The target is a bacterial PilZ domain-containing protein.

Target sequence: MTEERRREIRPESLNLLDYLVVDKEGKQGEYSMGRTINVSEGGVLIETHLPLALGQQVMLTMGLKDELVDVMGRVVHTKTVAERHQSGIEFFHVAQYDKKAISHYVKAFHKLYPETRNQPLY

Starting minibinder sequence: MRIVRLLAPPRIRRQPDGYYHVQFLLEEERGRIIHAVRRVPEAEAERIRAMSAEEIVEMMQVYDGLLN

The predicted pose of the binder on its target:
């Protein structure tokens, strides 16, 4: 009876990040939170309650356990299905110190959500 | 979906630029664990440090639309 309960890994947790929209002069816009859907060394796919626009720049703060990083990104892909707004964000101007932190966050994320490993970001 | 409890005190760490990282560990009504991080100015970090667990849960409810 209990062997059928051996299920595929399902996330029993959610990972939330925050973002701050900034224009090219650095003027701050919307601040809110998003859910990390997937992440790579070069970018992140997030879900938000309000849509982001192609070309928007954001300051992202991502973290899981002890792996935290602040990074600038630019929206390069958007998709809205059934009122869910997904944005693919490409990191830019990543300092060398932050590359290590991003890599550690990516590894922690994929350990917790193994089904996301090696999937296209967008 | 609703956030129902704070599972641990927030972890609050100052950064070199004077902003703070605040990490929350929360539980939502279906039992899923929420790992959340915010980057906040010092005044907000001080407000969060003074909040009760119930106040933190209420503050974080504004983001419950992301937990679907």
């Amino acid at each position: 009876m209990t062997e059928e309960r051996r299920r595929e890994i399902r996330p029993e947790s959610l990972n939330l990040l925050d973002y701050l929209v900034v224009d090219k002069e650095g003027k701050q816009g919307e601040y809110s939170m998003g859910r990390t859907i997937n992440v790579s060394e070069g970018g992140v796919l997030i879900e938000t309650h309000l849509p982001l626009a192609l070309g928007q720049q954001v300051m992202l703060t991502m973290g899981l356990k002890d792996e935290l990083v602040d990074v600038m990104g630019r929206v390069v892909h958007t998709k809205t299905v059934a009122e869910r707004h997904q944005s693919g964000i490409e990191f830019f101007h990543v300092a060398q110190y932050d590359k290590k932190a991003i890599s550690h966050y990516v590894k922690a994320f994929h350990k917790l959500y193994p089904e996301t490993r090696n999937q296209p970001l967008y | 979906m609703r956030i129902v409890r704070l599972l641990a005190p927030p972890r609050i760490r100052r950064q070199p630029d004077g902003y703070y990282h605040v990490q929350f560990l929360l539980e939502e009504e279906r039992g899923r664990i929420i790992h959340a991080v915010r980057r906040v100015p010092e005044a907000e970090a001080e407000r969060i440090r003074a909040m009760s667990a119930e106040e933190i849960v209420e503050m974080m409810q504004v983001y419950d639309g992301l937990l679907n």

Every structure and outcome here is a computed prediction, and none is a laboratory measurement.

Problem: Does the binder gain or lose predicted affinity with R38Y+Y63M?

Solution: It loses a great deal. In the parent sequence, R38 in strand 4 hydrogen-bonds to target Y31 and rests against target M33, while Y63 in helix 2 covers target S32 and M33. The variant cannot be placed reliably on the target. Disturbing this patch from both sides may be the cause, but neither mutation can be blamed alone.

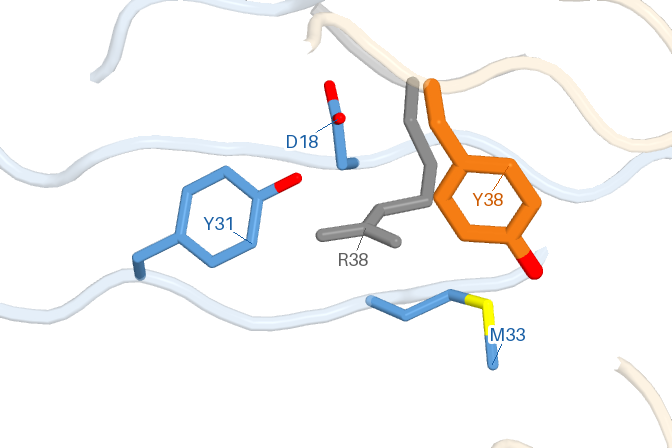
R38Y near target D18, Y31 and M33, with the old side chain gray, the new one orange and target residues blue. Dashes in these pictures mark polar contacts in a single prediction; the description keeps to bonds found in a majority of the models.

Problem: Would I34F+R39H loosen the modelled grip on the target?

Solution: Yes, severely. Both positions lie in strand 4, where I34 touches target L16, and R39 reaches target D18 and T61 and forms a salt bridge with D70. No dependable complex emerges for the variant. The shorter, mostly uncharged histidine probably replaces that bridge poorly, though the bulkier phenylalanine could also contribute.

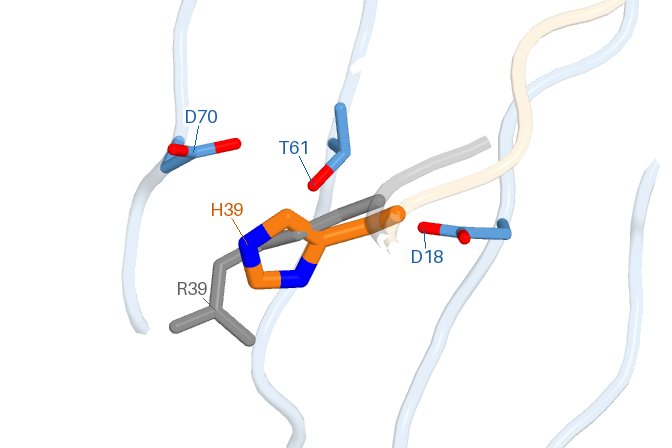
R39H near target D18, T61 and D70, with the variant laid onto the parent's pose.

Problem: Is H21R+L66F predicted to bind more tightly or more loosely than the parent sequence?

Solution: Far more loosely. In strand 3, R21 keeps the histidine's contact with target L68 and turns its hydrogen bond to D70 into a salt bridge. In helix 2, F66 keeps target M33, G34 and H49 but loses T48. Binder I33 and L67 even pick up target P11 and R35, respectively, so the contacts do not explain so large a drop.

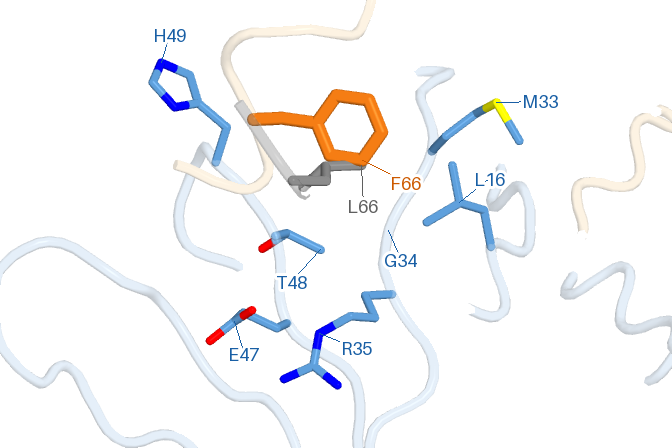
L66F beside target L16, M33, G34, R35, E47, T48 and H49.

Problem: Does R39T+L67S improve or worsen computed binding?

Solution: It worsens it sharply. T39 keeps the backbone bond to target D18 and hydrogen-bonds to T61 and D70, but a neutral hydroxyl cannot form a salt bridge. In helix 2, S67 gives up the leucine's faint contact with target L14. The missing charge is a plausible cause, although the mutations are not separated here.

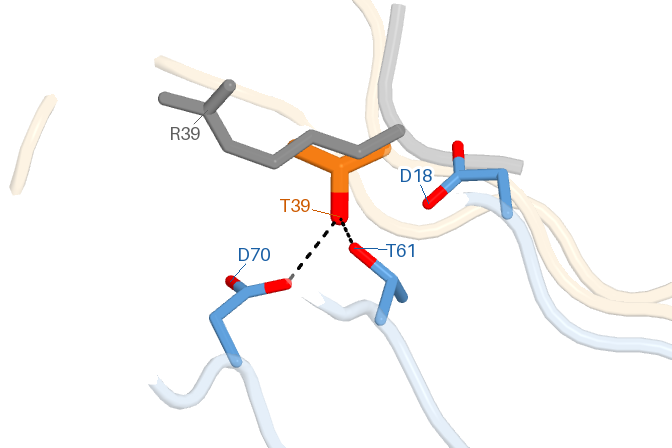
R39T beside target D18, T61 and D70.

Problem: Could you tell me whether R11M+Y63L raises or lowers predicted affinity?

Solution: It lowers it. Uncharged M11, in strand 2, loses the salt bridge to target D66, and L63 retains target M33 but not S32. Binder L66 also slips off target G34 and T48. A new contact between binder M1 and target L14 apparently fails to compensate.

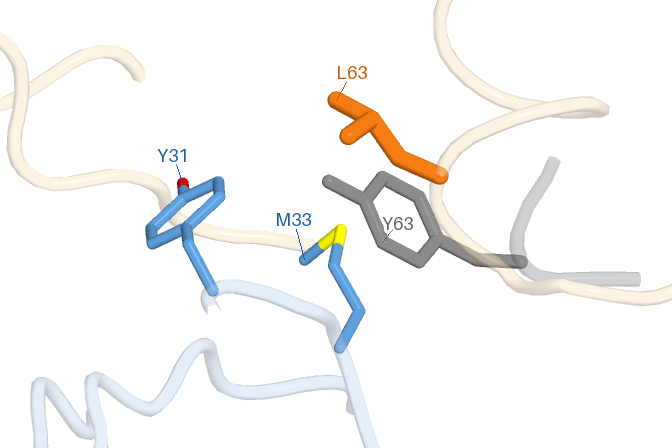
Y63L near target Y31 and M33, with the old binder laid onto the new pose.

Problem: If Y63V+L66F were made, would it be expected to lose its hold?

Solution: No, its predicted hold stays about the same, and the parent sequence is kept. V63 trades target S32 for L16 while staying against M33. F66 retains all of the leucine's partners and adds target R35. A smaller side chain paired with a larger one may preserve the hydrophobic cover that helix 2 provides.

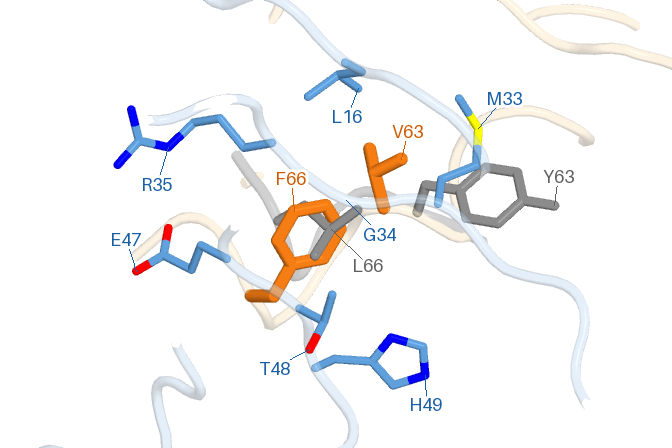
L66F and Y63V beside target L16, M33, G34, R35, E47, T48 and H49.

Problem: Does A36F bind more tightly or more loosely in the prediction?

Solution: Much more loosely. A36 in strand 4 sits against target L16, and phenylalanine reaches M33 as well. However, binder H35 and V37 lose backbone hydrogen bonds to target N15 and L16, respectively, and binder R38 leaves target M33. The ring seems to wedge the paired strands apart where a methyl group fits.

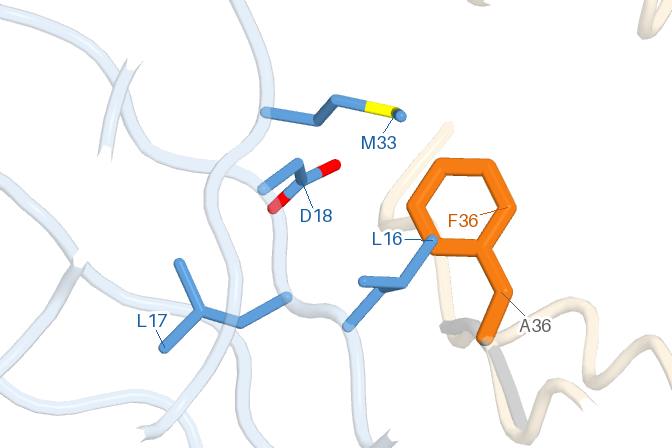
A36F beside target L16, L17, D18 and M33.

Problem: Is H35L+V37D better or worse for modelled binding?

Solution: Far worse. In the parent sequence, these strand 4 residues pair their backbones with target L14 through L16. H35 also touches target L64, and V37 nestles against T61, M62 and L68. The variant has no trustworthy docked position. Burying an aspartate in that largely hydrophobic site is probably costly, though H35L may share the blame.

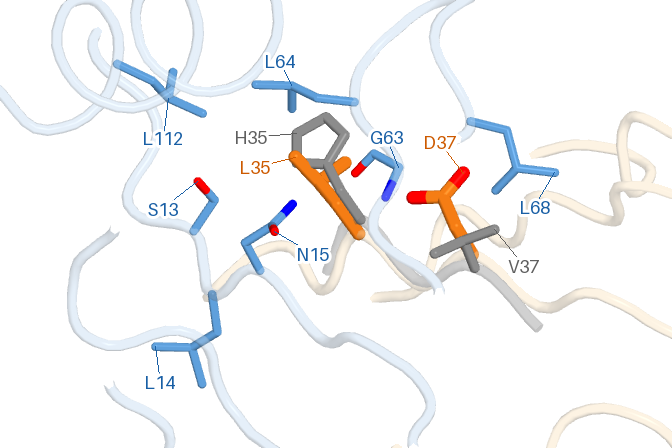
H35L and V37D near target S13, L14, N15, G63, L64, L68 and L112.

Problem: Does H35Y lose or gain predicted affinity?

Solution: It gains affinity and becomes the parent sequence. Y35 preserves the backbone bonds to target L14, N15 and L16 and the contact with L64, while also reaching S13, K65 and L112. The longer aromatic side chain appears to fill available space without straining the strand pairing.

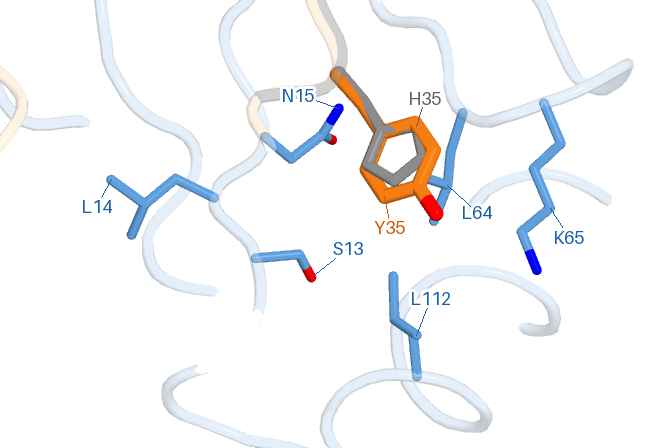
H35Y beside target S13, L14, N15, L64, K65 and L112.

Problem: Would H21R on its own weaken the computed grip?

Solution: Yes, greatly. H21 lies against target L68 and D70 and hydrogen-bonds to the latter, whereas R21 finds no lasting partner. The binder shifts, and its M60 leaves target M33. Arginine has now fared badly here with and without a salt bridge, which suggests that the compact ring's fit matters more than charge.

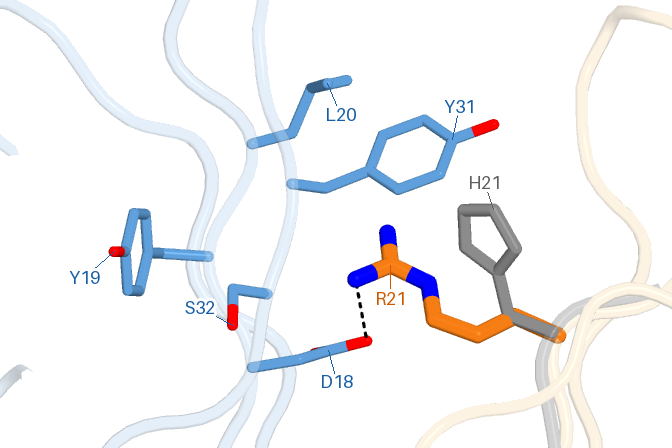
H21R near target D18, Y19, L20, Y31 and S32, with the old binder laid onto the new pose.

Problem: Is R11W+H21Y expected to bind more tightly or more loosely?

Solution: Far more loosely. W11 gives up the salt bridge to target D66 and only grazes L68. Y21 keeps the histidine's contacts, including the hydrogen bond to target D70, and adds T61. Losing the bridge is a reasonable suspect, as with R11M, but neither mutation at position 11 is tested alone.

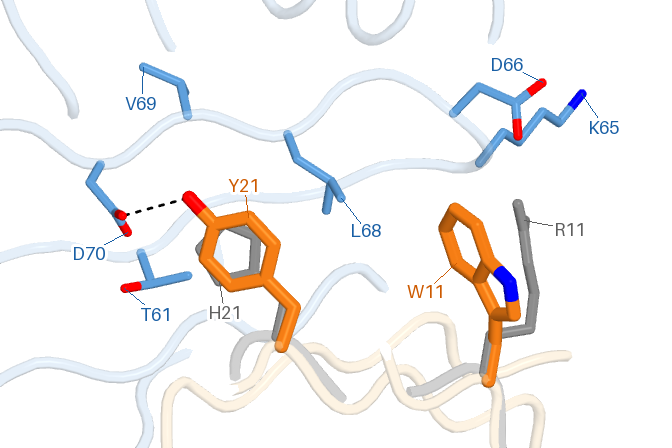
H21Y and R11W near target T61, K65, D66, L68, V69 and D70.

Problem: Can you tell me whether Y19R helps or harms predicted binding?

Solution: Neither; it looks neutral and is not carried forward. Binder Y19 in strand 3 only brushes target Q28, and arginine makes no persistent contact. The position probably lies too far toward the rim to matter much.

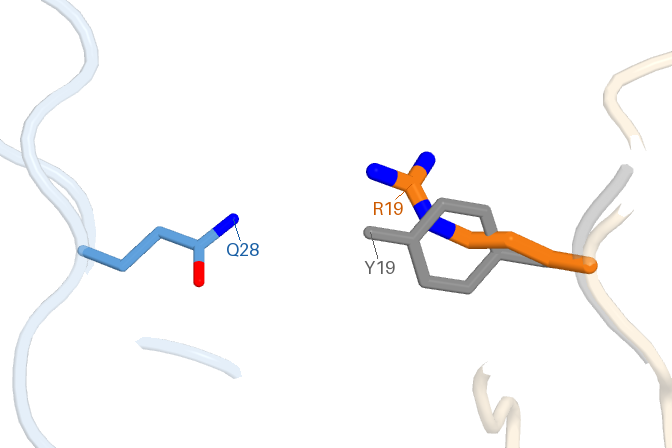
Y19R near target Q28.

Problem: Does modelled affinity fall or rise with Q23R+E28D?

Solution: It rises, and both strand 3 mutations join H35Y in the parent sequence. R23 keeps the glutamine's hydrogen bond to the backbone of target K65 but leaves L68. Binder position 28 makes no regular contact as either acid. The gains appear at binder V37, which now touches target L17 and L68 and pairs its backbone with D18. Strand 4 may be seated better, though neither mutation can be credited alone.

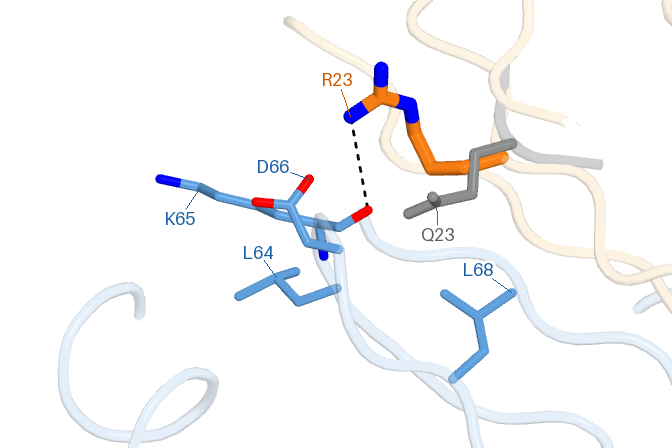
Q23R beside target L64, K65, D66 and L68.

Problem: Would L67K cost the binder some of its predicted grip?

Solution: Yes, its grip would loosen. L67 now leans on target L14, a contact that lysine does not keep. Binder I34 picks up that leucine, but binder L66 loses target M33 and G34, and binder V37 loses its backbone bond to target D18. A hydrophobic residue here likely helps hold the end of helix 2 in place.

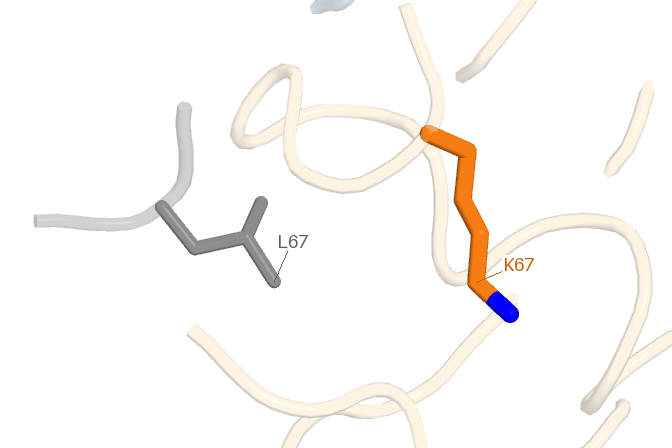
L67K with the old binder laid onto the new pose and no target residue close enough to draw.

Problem: Compared with the parent sequence, is R39L predicted to bind more tightly or more loosely?

Solution: Much more loosely. L39 keeps target D18 and T61 and adds a backbone bond to Y31, but the salt bridge with D70 disappears. Binder V37 loses its pairing with target L16 and its contact with L17. Binder R23 gains target L68, and binder D17 no longer crowds the like-charged target D70, yet neither makes up the difference. With the histidine and threonine designs, this points to a need for arginine's reach and charge.

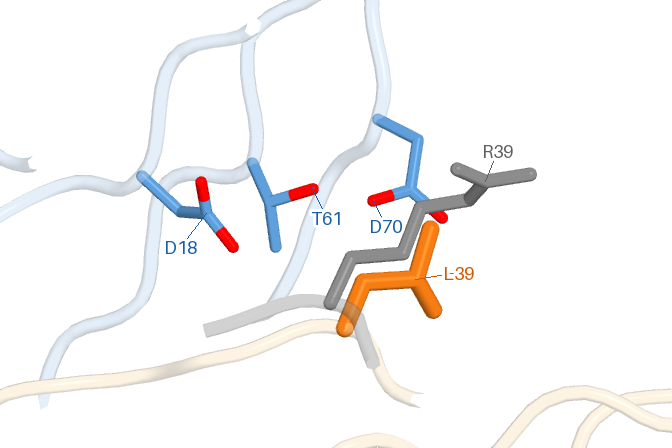
R39L beside target D18, T61 and D70.

Problem: Does R38V improve or worsen computed binding?

Solution: It worsens it drastically. R38 hydrogen-bonds to target Y31 and lies along M33, and with valine no credible binding arrangement is found. Valine suits a strand but is short and has no polar tip. Since the design containing R38Y also fares badly, arginine's flexible stem and hydrogen-bonding end may both be needed.

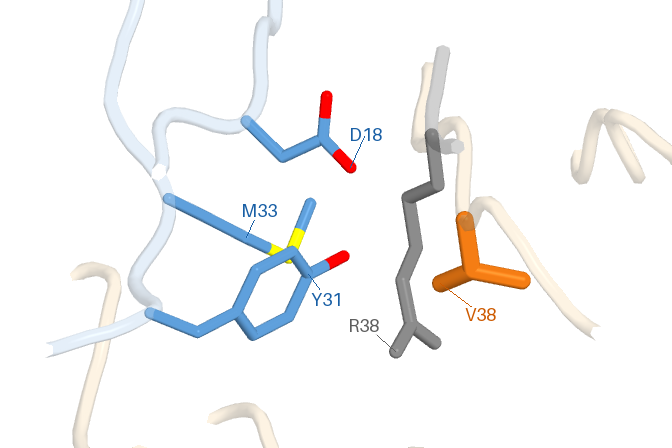
R38V near target D18, Y31 and M33.

Problem: Is R23Y expected to gain or lose affinity?

Solution: It is expected to lose a great deal. Y23 lies against target L64 and K65 but drops the hydrogen bond to the K65 backbone. Binder V37 also loses target L17 and its pairing with D18. Glutamine and arginine both supply that bond to K65, so a flexible donor seems more useful here than a rigid ring.

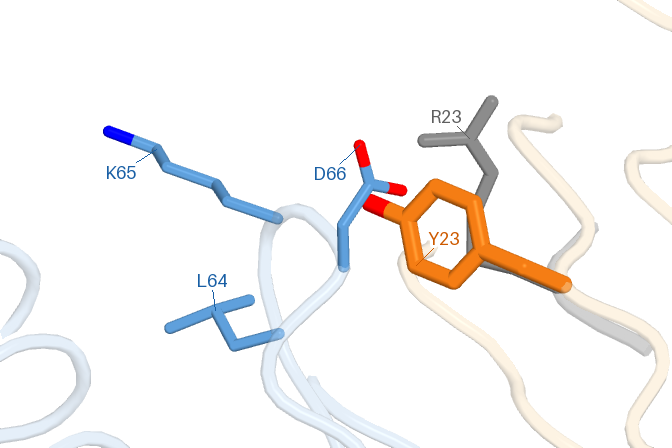
R23Y beside target L64, K65 and D66.

The best design overall carries H35Y+Q23R+E28D and is predicted to bind better than the starting sequence, with a confidently modelled interface.

Final sequence: MRIVRLLAPPRIRRQPDGYYHVRFLLEDERGRIIYAVRRVPEAEAERIRAMSAEEIVEMMQVYDGLLN

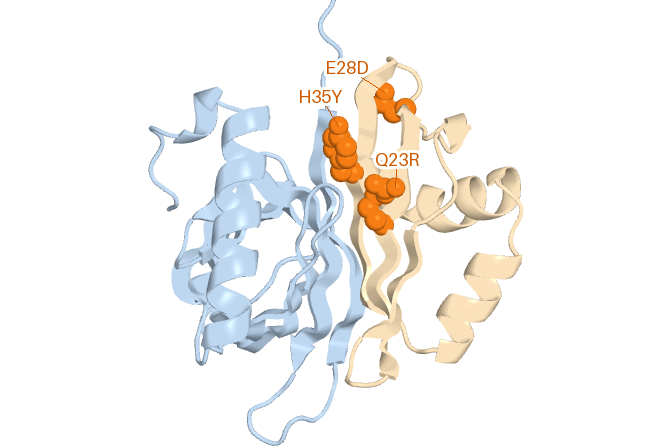
The final complex, with the target pale blue, the binder pale orange and side chains that differ from the start as orange spheres.

The predictions favor a binder whose strand 4 pairs closely with the target backbone from E12 to D18. Along that strand, they favor tyrosine at binder position 35 to reach target L64, K65 and L112, a small residue at 36 against target L16, and hydrophobic valine at 37. Arginine is preferred at binder 38, for target Y31 and M33, and at 39, for target D70.

Around this core, the predictions favor histidine at binder 21 and a flexible donor at 23 for the target K65 backbone, with the best design pairing R23 with D28. Arginine at binder 11, facing target D66, looks worth keeping, though the evidence comes from paired mutations. Helix 2 should present hydrophobic side chains at 60, 63, 66 and 67 to the surface around target M33 and L14, with some freedom of size at 63 and 66.

The changes to avoid, by these predictions, are bulk at binder 36, arginine at 21, tyrosine at 23, lysine at 67, replacement of R38 or R39, and probably an acid at 37. New side-chain contacts seem to count for little when they cost the strand its backbone pairing.